Interviewer: The target is UTP--glucose-1-phosphate uridylyltransferase from a Poribacteria bacterium, possibly a single domain of it. The site spans helices, strands and loops, and the binder is an 87-residue minibinder.

Target sequence: MLMPQEKWRRLGASSNPPNSPLRNIHRKMRCPPNLGGHLRLRSKPMKPIQKAIIPIAGYGTRLFPATKAVPKALFPIIAQDGIAKPVIQLIIEEALSAGVEEVCIVAQPQQVDPITDYFSGTVADAILEKAELAAQADRLTEIGQRLHFAIQEKPEGFGHAIYCAKDFAAGDPVMILLGDHLYISESETSCAKQLVDVYSQVGQSVTSLDLCHESELSLNGIVHGSPCAESPRLYILQQISEKPTVEFAQEHLRVEGVPAQRYLCNFGIDLLTPLLFEILDYNYKHRIVTHGEIQLRDAMSEMIKQEGMSGYRVAGQRYDTGNPQELLRTVNAFGLQGPYRDALLR

Starting binder: MPTEAEKIAAELRRLTRRLRNNQGQLRIYREFLAGAEDPNLGFSSGRGGASPSVRARRQRFLRRQIAEVEAQIKETRARLAAARRRQ

In silico complex, binder last:
């Protein structure tokens, strides 16, 4: 990675070398900064987040042999409303709750048809005769009308999966959700909606944040930034560090107002401007990789440098469905939040 | 006990709901089939779209599903016509 200036030359006018007149790239990317502040009403509003990308490619090895029978994305969860729904439906519904209108699922070839059939397949007469079940079938069709697929034939990394959805994004800002994470909000709005509201307020890319203990640093991307005095959950990002050592984190990644031995880490939902795809395209074409893969976090680090990024500590909990221990924990957490709580606690 | 008229009205509502559901399914499958016929169906390692064998497999799946839904639409329309004649 020896040519940062050449690396960014093909990302459009806003990606010029550091000494160019366009080095004031954040003024261009954050809307004209202001006739009195970069969040002021002088500028054209940010384009709303209407598109989501959900990468799900993978072999599901940690949940084998169940994943031989059913793609991991189709594993059932009893949702908070008491209805059994596959993981992918809950992730899509998280995005839709925030105003997303179209969803692209980035999948391997063998995953696409089962998911298509779930949302669009024929429903038995016995289902359609019961009004409540017919309403669920209608819901599946409504979701199916919003779905798109991009194919990632080989699992070449998360950044590459997102890049496969370049044509779907079509130069629009996007919500990115993990294909195996679910969320329970601690507020009246969903976790995704909290993040979209922040995006509308700050007018730039927003990543969702959690708190993690220093014993968990090897499992996370850790964020360094400055708290915003006017909004206690909002941070101005300066750096993202993948799986840092405890010594490095203690020296460089402490954040004002975060308790000792705690750090800001990724939560799992990102709202990213179209600059994302310019950077991914450049990295793909020039073979800019980390550990042999195109990385989302490398692109996000460059977005921080070029246009800035906010972080929002979500009022909610994240749950992983990608391995046996976490899946069991997730099932319990969702069960305790729904109508079967008493049966579960007995 | 429901009258004969009430039974026919309920049947008409059920069949109308099935037809709308099938028509939505057909529209979705046709859109997916159009996408699967596009050589740019998603990127794969940046080479532009899915391989021919992946596209062919998806096209065969989608055509099978379309045929099934079209058969259900034809049956549902016949049942609606019969129920309307009894109304």
């Amino acid at each position: 990675m020896l040519m940062p200036q050449e690396k960014w030359r093909r990302l459009g006018a806003s990606s010029n070398p550091p000494n160019s007149p366009l080095r004031n790239i954040h003024r261009k990317m954050r809307c004209p900064p202001n006739l009195g502040g970069h969040l002021r009403l002088r500028s054209k509003p940010m384009k709303p987040i209407q598109k989501a990308i959900i990468p799900i490619a993978g072999y599901g090895t940690r949940l084998f042999p169940a994943t031989k029978a059913v793609p991991k994305a189709l594993f059932p969860i009893i949702a908070q409303d008491g209805i059994a729904k596959p993981v992918i439906q809950l992730i899509i519904e998280e995005a839709l709750s925030a105003g997303v209108e179209e969803v692209c699922i980035v999948a391997q070839p063998q995953q696409v048809d089962p998911i298509t059939d779930y949302f669009s397949g024929t429903v038995a007469d016995a289902i359609l005769e019961k009004a409540e079940l017919a309403a669920q079938a209608d819901r599946l069709t409504e979701i199916g009308q919003r779905l798109h697929f991009a194919i990632q034939e080989k699992p070449e990394g998360f950044g590459h999966a997102i890049y496969c959805a370049k044509d779907f994004a079509a130069g629009d800002p996007v919500m990115i959700l993990l294909g195996d994470h679910l969320y329970i909000s601690e507020s009246e709005t969903s976790c995704a909606k909290q993040l979209v509201d922040v995006y509308s307020q700050v007018g730039q890319s927003v990543t969702s944040l959690d708190l993690c203990h220093e014993s968990e640093l090897s499992l996370n991307g850790i964020v360094h930034g400055s708290p915003c005095a006017e909004s206690p959950r909002l941070y101005i990002l300066q750096q993202i560090s993948e799986k840092p050592t405890v010594e490095f984190a203690q020296e460089h990644l402490r954040v004002e107002g975060v308790p000792a031995q705690r750090y800001l880490c990724n939560f799992g939902i990102d709202l990213l401007t179209p600059l994302l795809f310019e950077i991914l395209d450049y990295n793909y074409k020039h073979r800019i990789v980390t550990h042999g893969e195109i990385q989302l976090r490398d692109a996000m680090s460059e977005m921080i440098k070029q246009e800035g990024m906010s972080g929002y500590r979500v009022a909610g909990q994240r749950y992983d469905t990608g391995n046996p221990q976490e899946l069991l924990r997730t099932v319990n957490a969702f069960g305790l939040q729904g109508p079967y709580r008493d049966a579960l606690l007995r | 006990m429901p009258t004969e008229a009430e039974k026919i009205a309920a049947e008409l509502r059920r069949l109308t709901r099935r037809l709308r559901n099938n028509q939505g399914q057909l529209r979705i499958y046709r859109e997916f089939l159009a996408g699967a016929e596009d050589p740019n169906l998603g990127f794969s390692s940046g080479r532009g779209g899915a391989s021919p064998s992946v596209r062919a497999r998806r096209q065969r799946f989608l055509r099978r599903q379309i045929a099934e839904v079209e058969a259900q639409i034809k049956e549902t329309r016949a049942r609606l016509a019969a129920a309307r004649r009894r109304q």

What kind of evidence do we have?

Designer: Every structure and binding effect here is predicted by computer, and none is measured. Each trial mutates the best binder so far, called the reference.

Interviewer: What does A50H+E68Q do, in the binder's loop and helix 2?

Designer: The starting binder has no reliable placement on the target, so its contacts are unknown. This pair is predicted to be harmful. The variant's placement is also uncertain, leaving the cause open.

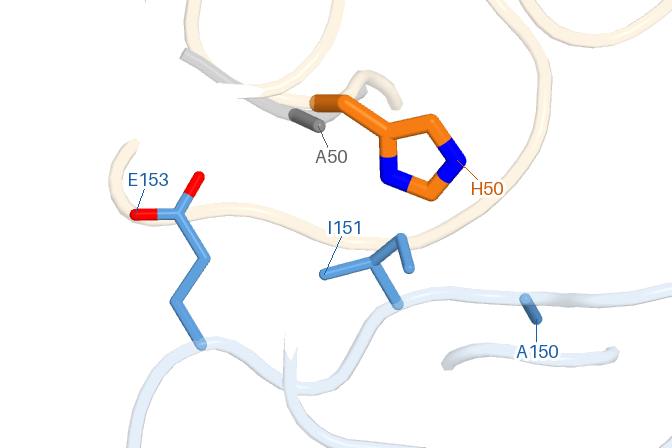
A50H is shown with target I151 and E153, the old side chain in gray, the new in orange and target residues in blue. Throughout, dashed lines are the polar contacts of just the one model drawn; the description keeps to bonds found in a majority of the models.

Interviewer: And L41M+S44A, both in the loop?

Designer: Neither old residue has a known partner. The pair is predicted to be harmless, but brings no gain or settled position, so the reference stays.

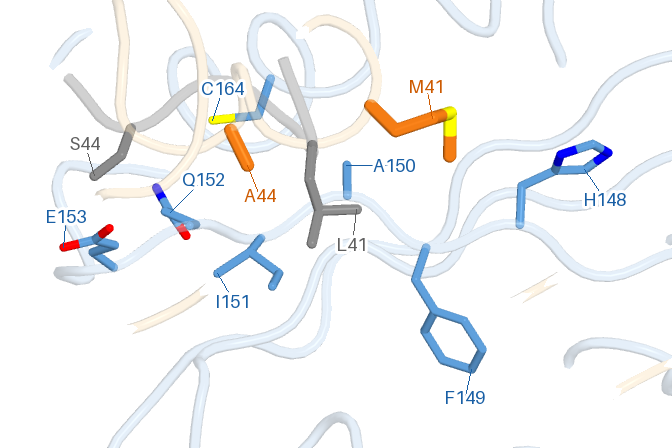
L41M+S44A is shown with target H148, F149, I151 and E153.

Interviewer: How about G42M+V54R, in the loop and helix 2?

Designer: It is inferior by the score. Losing glycine may restrict the loop, but there are no trustworthy contacts to check that against.

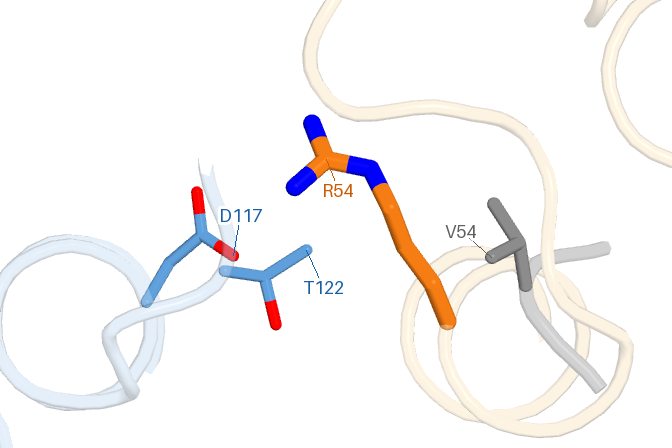
V54R is shown in overlaid designs with target D117 and T122.

Interviewer: F32E trades a ring in helix 1 for an acid. What follows?

Designer: That is expected to hurt. With the binder's position still unresolved, I cannot say why.

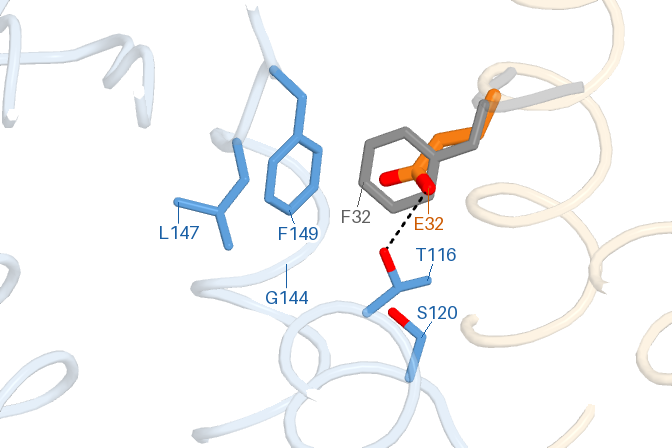
F32E is shown with target T116, L147 and F149.

Interviewer: What about R18M+A50E, in helix 1 and the loop?

Designer: It is predicted to weaken binding. Both mutations make the binder more negative, though no dependable structure links that to the result.

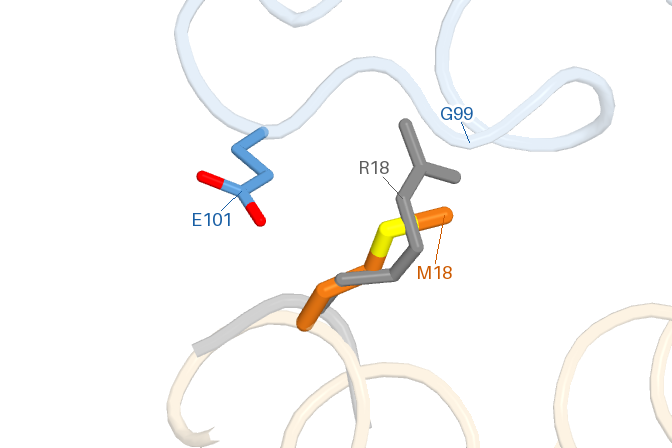
R18M is shown in overlaid designs with target G99 and E101.

Interviewer: N21W+R58F puts an aromatic residue in each helix. How does it fare?

Designer: It is inferior by the score, again without a credible placement to explain it. The start remains the reference.

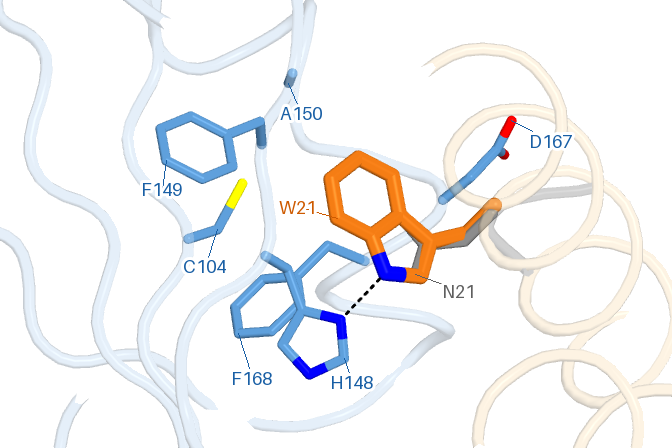
N21W is shown in overlaid designs with target H148, F149 and F168.

Interviewer: What does R14L do in helix 1?

Designer: The arginine's partners are unknown. Replacing it is predicted to strengthen binding greatly, and this becomes the reference. The binder now has a defined position, with L14 resting against target D125, L128 and E129. Leucine probably suits the nonpolar surface formed by L128 and the carbon portions of the two acids.

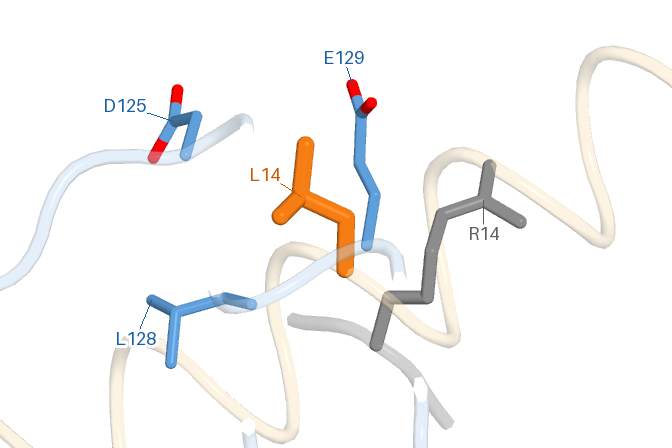
R14L is shown with target D125, L128 and E129.

Interviewer: And R20K+F32I, in the same helix?

Designer: Binder R20 forms a salt bridge with target D138, while F32 lies against target T116, L147 and F149. The pair is predicted to be harmful and is dropped. K20 keeps the bridge, but I32 reaches only F149, and binder Q25 and Q72 lose hydrogen bonds to the target's S120 backbone and T122. Those losses may account for it, though neither mutation is isolated.

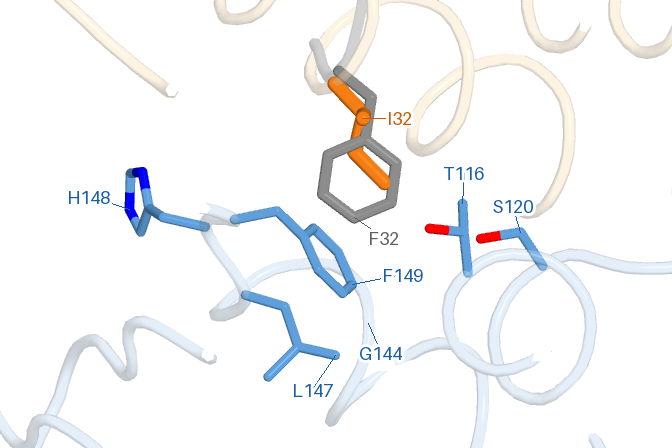
F32I is shown with target T116, L147 and F149.

Interviewer: What happens with G35E+Q65K?

Designer: Binder G35, in helix 1, has no consistent partner, and Q65, in helix 2, only grazes target D117. The pair is predicted to be helpful and joins the reference. E35 lies against target H148 and hydrogen-bonds to it and to the F149 backbone. K65 forms a salt bridge with D117, which binder F61 now also touches. Both new side chains seem to find complementary polar partners, so either could contribute.

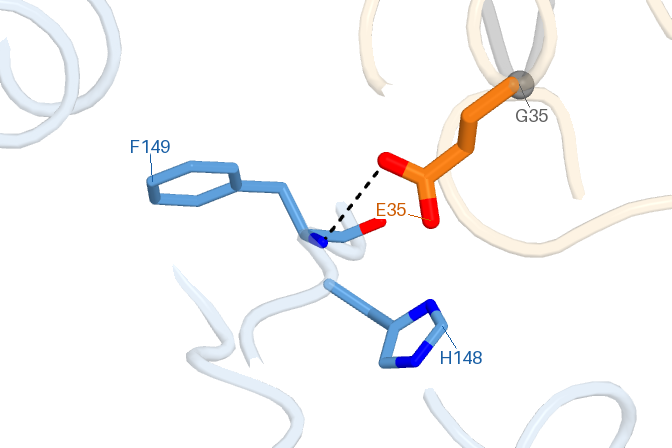
G35E is shown with target H148 and F149.

Interviewer: How about L62K, in helix 2?

Designer: L62 just brushes target T116. The mutation is predicted to weaken binding sharply, so leucine stays. K62 gains a salt bridge with target D113, but binder R58 and F61 lose their contacts with T116. Binder Y29 also trades its hydrogen bond to the target's S120 backbone for one to D117. The new charge pair may come at the cost of disturbing its neighbors.

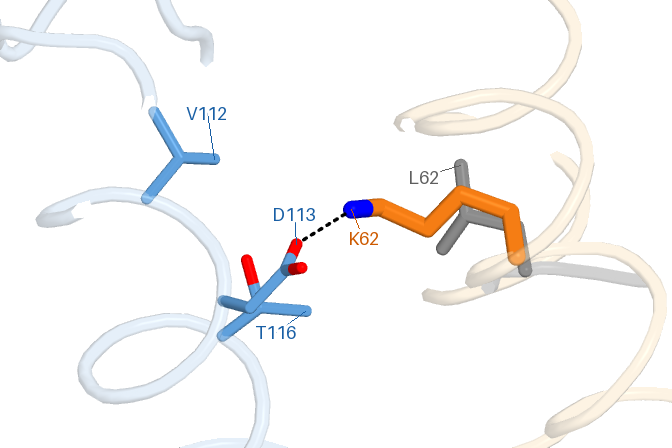
L62K is shown with target V112, D113 and T116.

Interviewer: L14Y+R58Y places a tyrosine in each helix. What do they replace?

Designer: L14 covers target D125, L128 and E129. R58 touches target V112, forms a salt bridge with D113 and hydrogen-bonds to T116. The pair is predicted to be harmless, with no clear gain, so the reference stands. Y14 keeps the packing and adds a hydrogen bond to D125, while Y58 keeps V112 and T116 but loses the bridge. Other hydrogen bonds rearrange too, and the gains and losses may cancel.

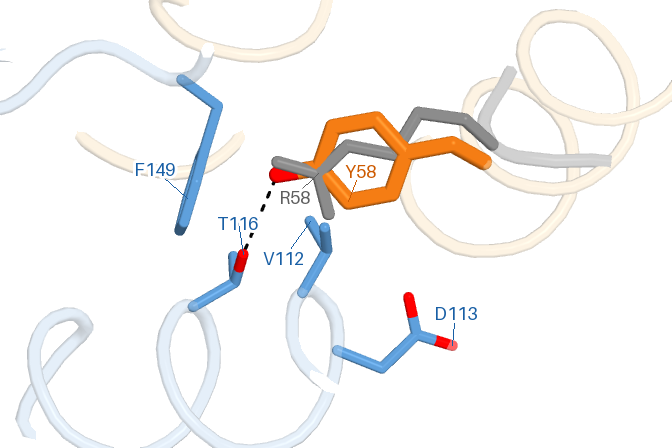
R58Y is shown with target V112, D113 and T116.

Interviewer: And L14H+R47D?

Designer: L14 sits on that same patch, and binder R47, in the loop, pairs with target D167 while close to the positive K166. The combination is expected to hurt badly and is set aside. The binder no longer has a reliable placement. Histidine may be too polar to stand in for leucine, or D47 may repel D167, but this trial cannot separate them.

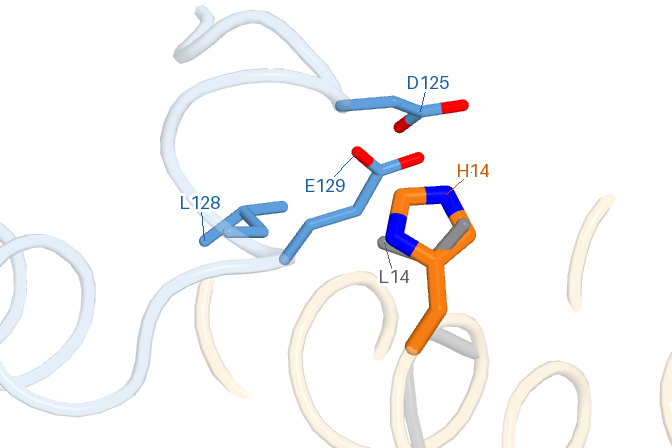
L14H is shown in overlaid designs with target D125, L128 and E129.

Interviewer: What about E31K+F32Q, in helix 1?

Designer: E31 makes only faint contact with target Q145, and F32 rests on target T116, L147 and F149. The variant is superior by the score and becomes the reference. K31 forms a salt bridge with target E102 and a hydrogen bond to the Q145 backbone. Q32 stays against F149 and hydrogen-bonds to T116, while binder R17 gains contact with target A134. The charge reversal plausibly suits E102, and glutamine offers a hydrogen bond that isoleucine cannot, but the credit belongs to the pair.

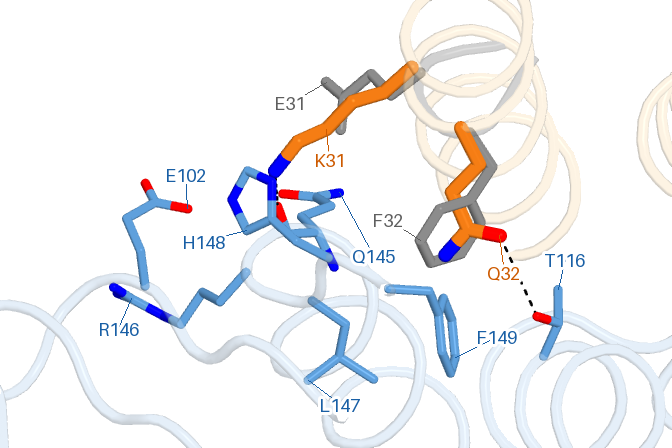
E31K+F32Q is shown with target E102, T116, Q145 and F149.

Interviewer: What does L14D do?

Designer: L14 still lies against target D125, L128 and E129. The mutation is predicted to be very harmful, so leucine is kept. The binder's position becomes uncertain again, probably because aspartate offers little nonpolar surface and brings negative charge beside two acids.

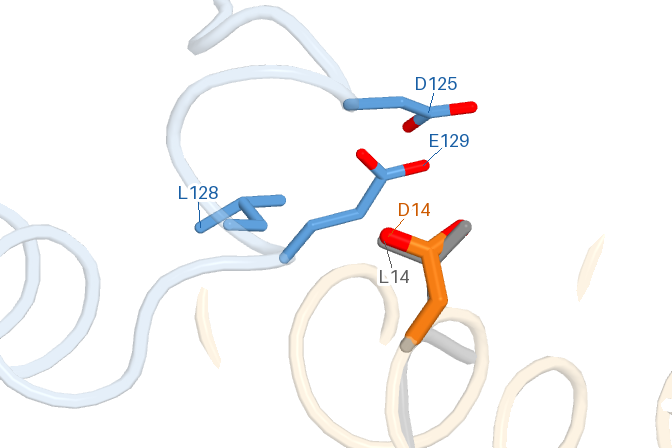
L14D is shown in overlaid designs with target D125, L128 and E129.

Interviewer: And R47Y, in the loop?

Designer: In this reference, R47 sits near the like charge of target K166. The mutation is predicted to be harmless, about level with the reference, and is not kept. Y47 settles against target Y163, K166 and D167, hydrogen-bonding to D167 and, through its own backbone, to H160. The contacts do not explain why no gain follows.

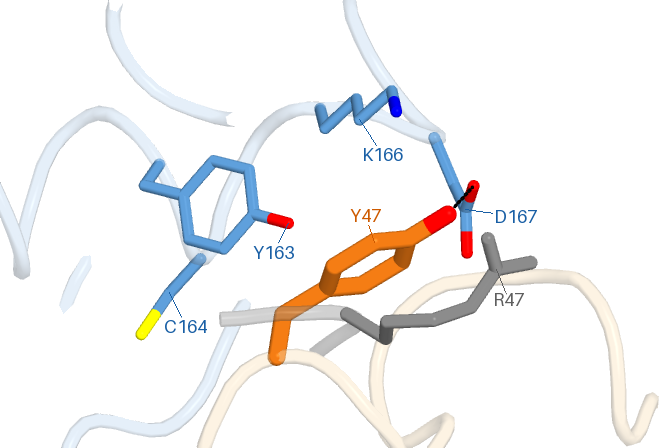
R47Y is shown with target Y163, K166 and D167.

Interviewer: Which design is best overall?

Designer: It carries R14L+E31K+F32Q+G35E+Q65K. It is far superior to the start by the score, and its interface is predicted with confidence.

Its sequence is: MPTEAEKIAAELRLLTRRLRNNQGQLRIYRKQLAEAEDPNLGFSSGRGGASPSVRARRQRFLRRKIAEVEAQIKETRARLAAARRRQ

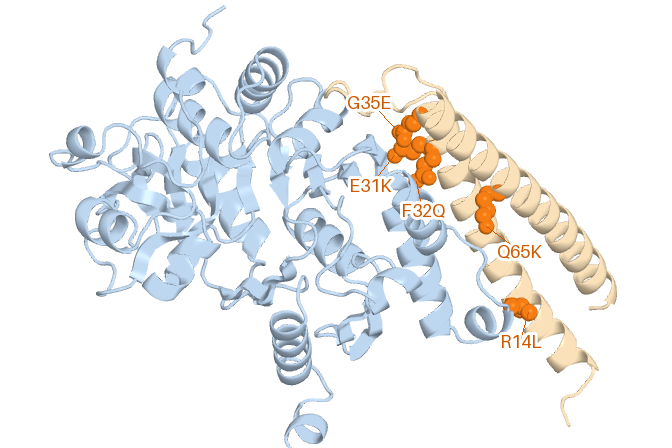
The whole complex is shown with the target in pale blue, the binder in pale orange and side chains that differ from the start as orange spheres.

Interviewer: So what does this target want from a binder?

Designer: Most clearly, the predictions favor leucine or perhaps tyrosine at binder position 14, an uncharged side chain able to cover target L128 and the nearby acids. Further along helix 1, they favor a positive residue at 31 for target E102, glutamine at 32 for T116 and F149, and glutamate at 35 for H148. In helix 2, they favor lysine at 65 for target D117. The evidence for these four comes from paired mutations.

Unchanged residues carry the rest of the modelled interface. Binder R18, R20 and R58 pair with target D125, D138 and D113, respectively. Binder Q25, I28 and Y29 gather around target S120, binder F61 covers target T116, and the binder's loop residues F43 and A50 meet target I151.

The predictions argue against arginine or aspartate at 14, glutamate at 32 and lysine at 62. They also caution that an added salt bridge can be a poor trade when neighboring contacts are lost.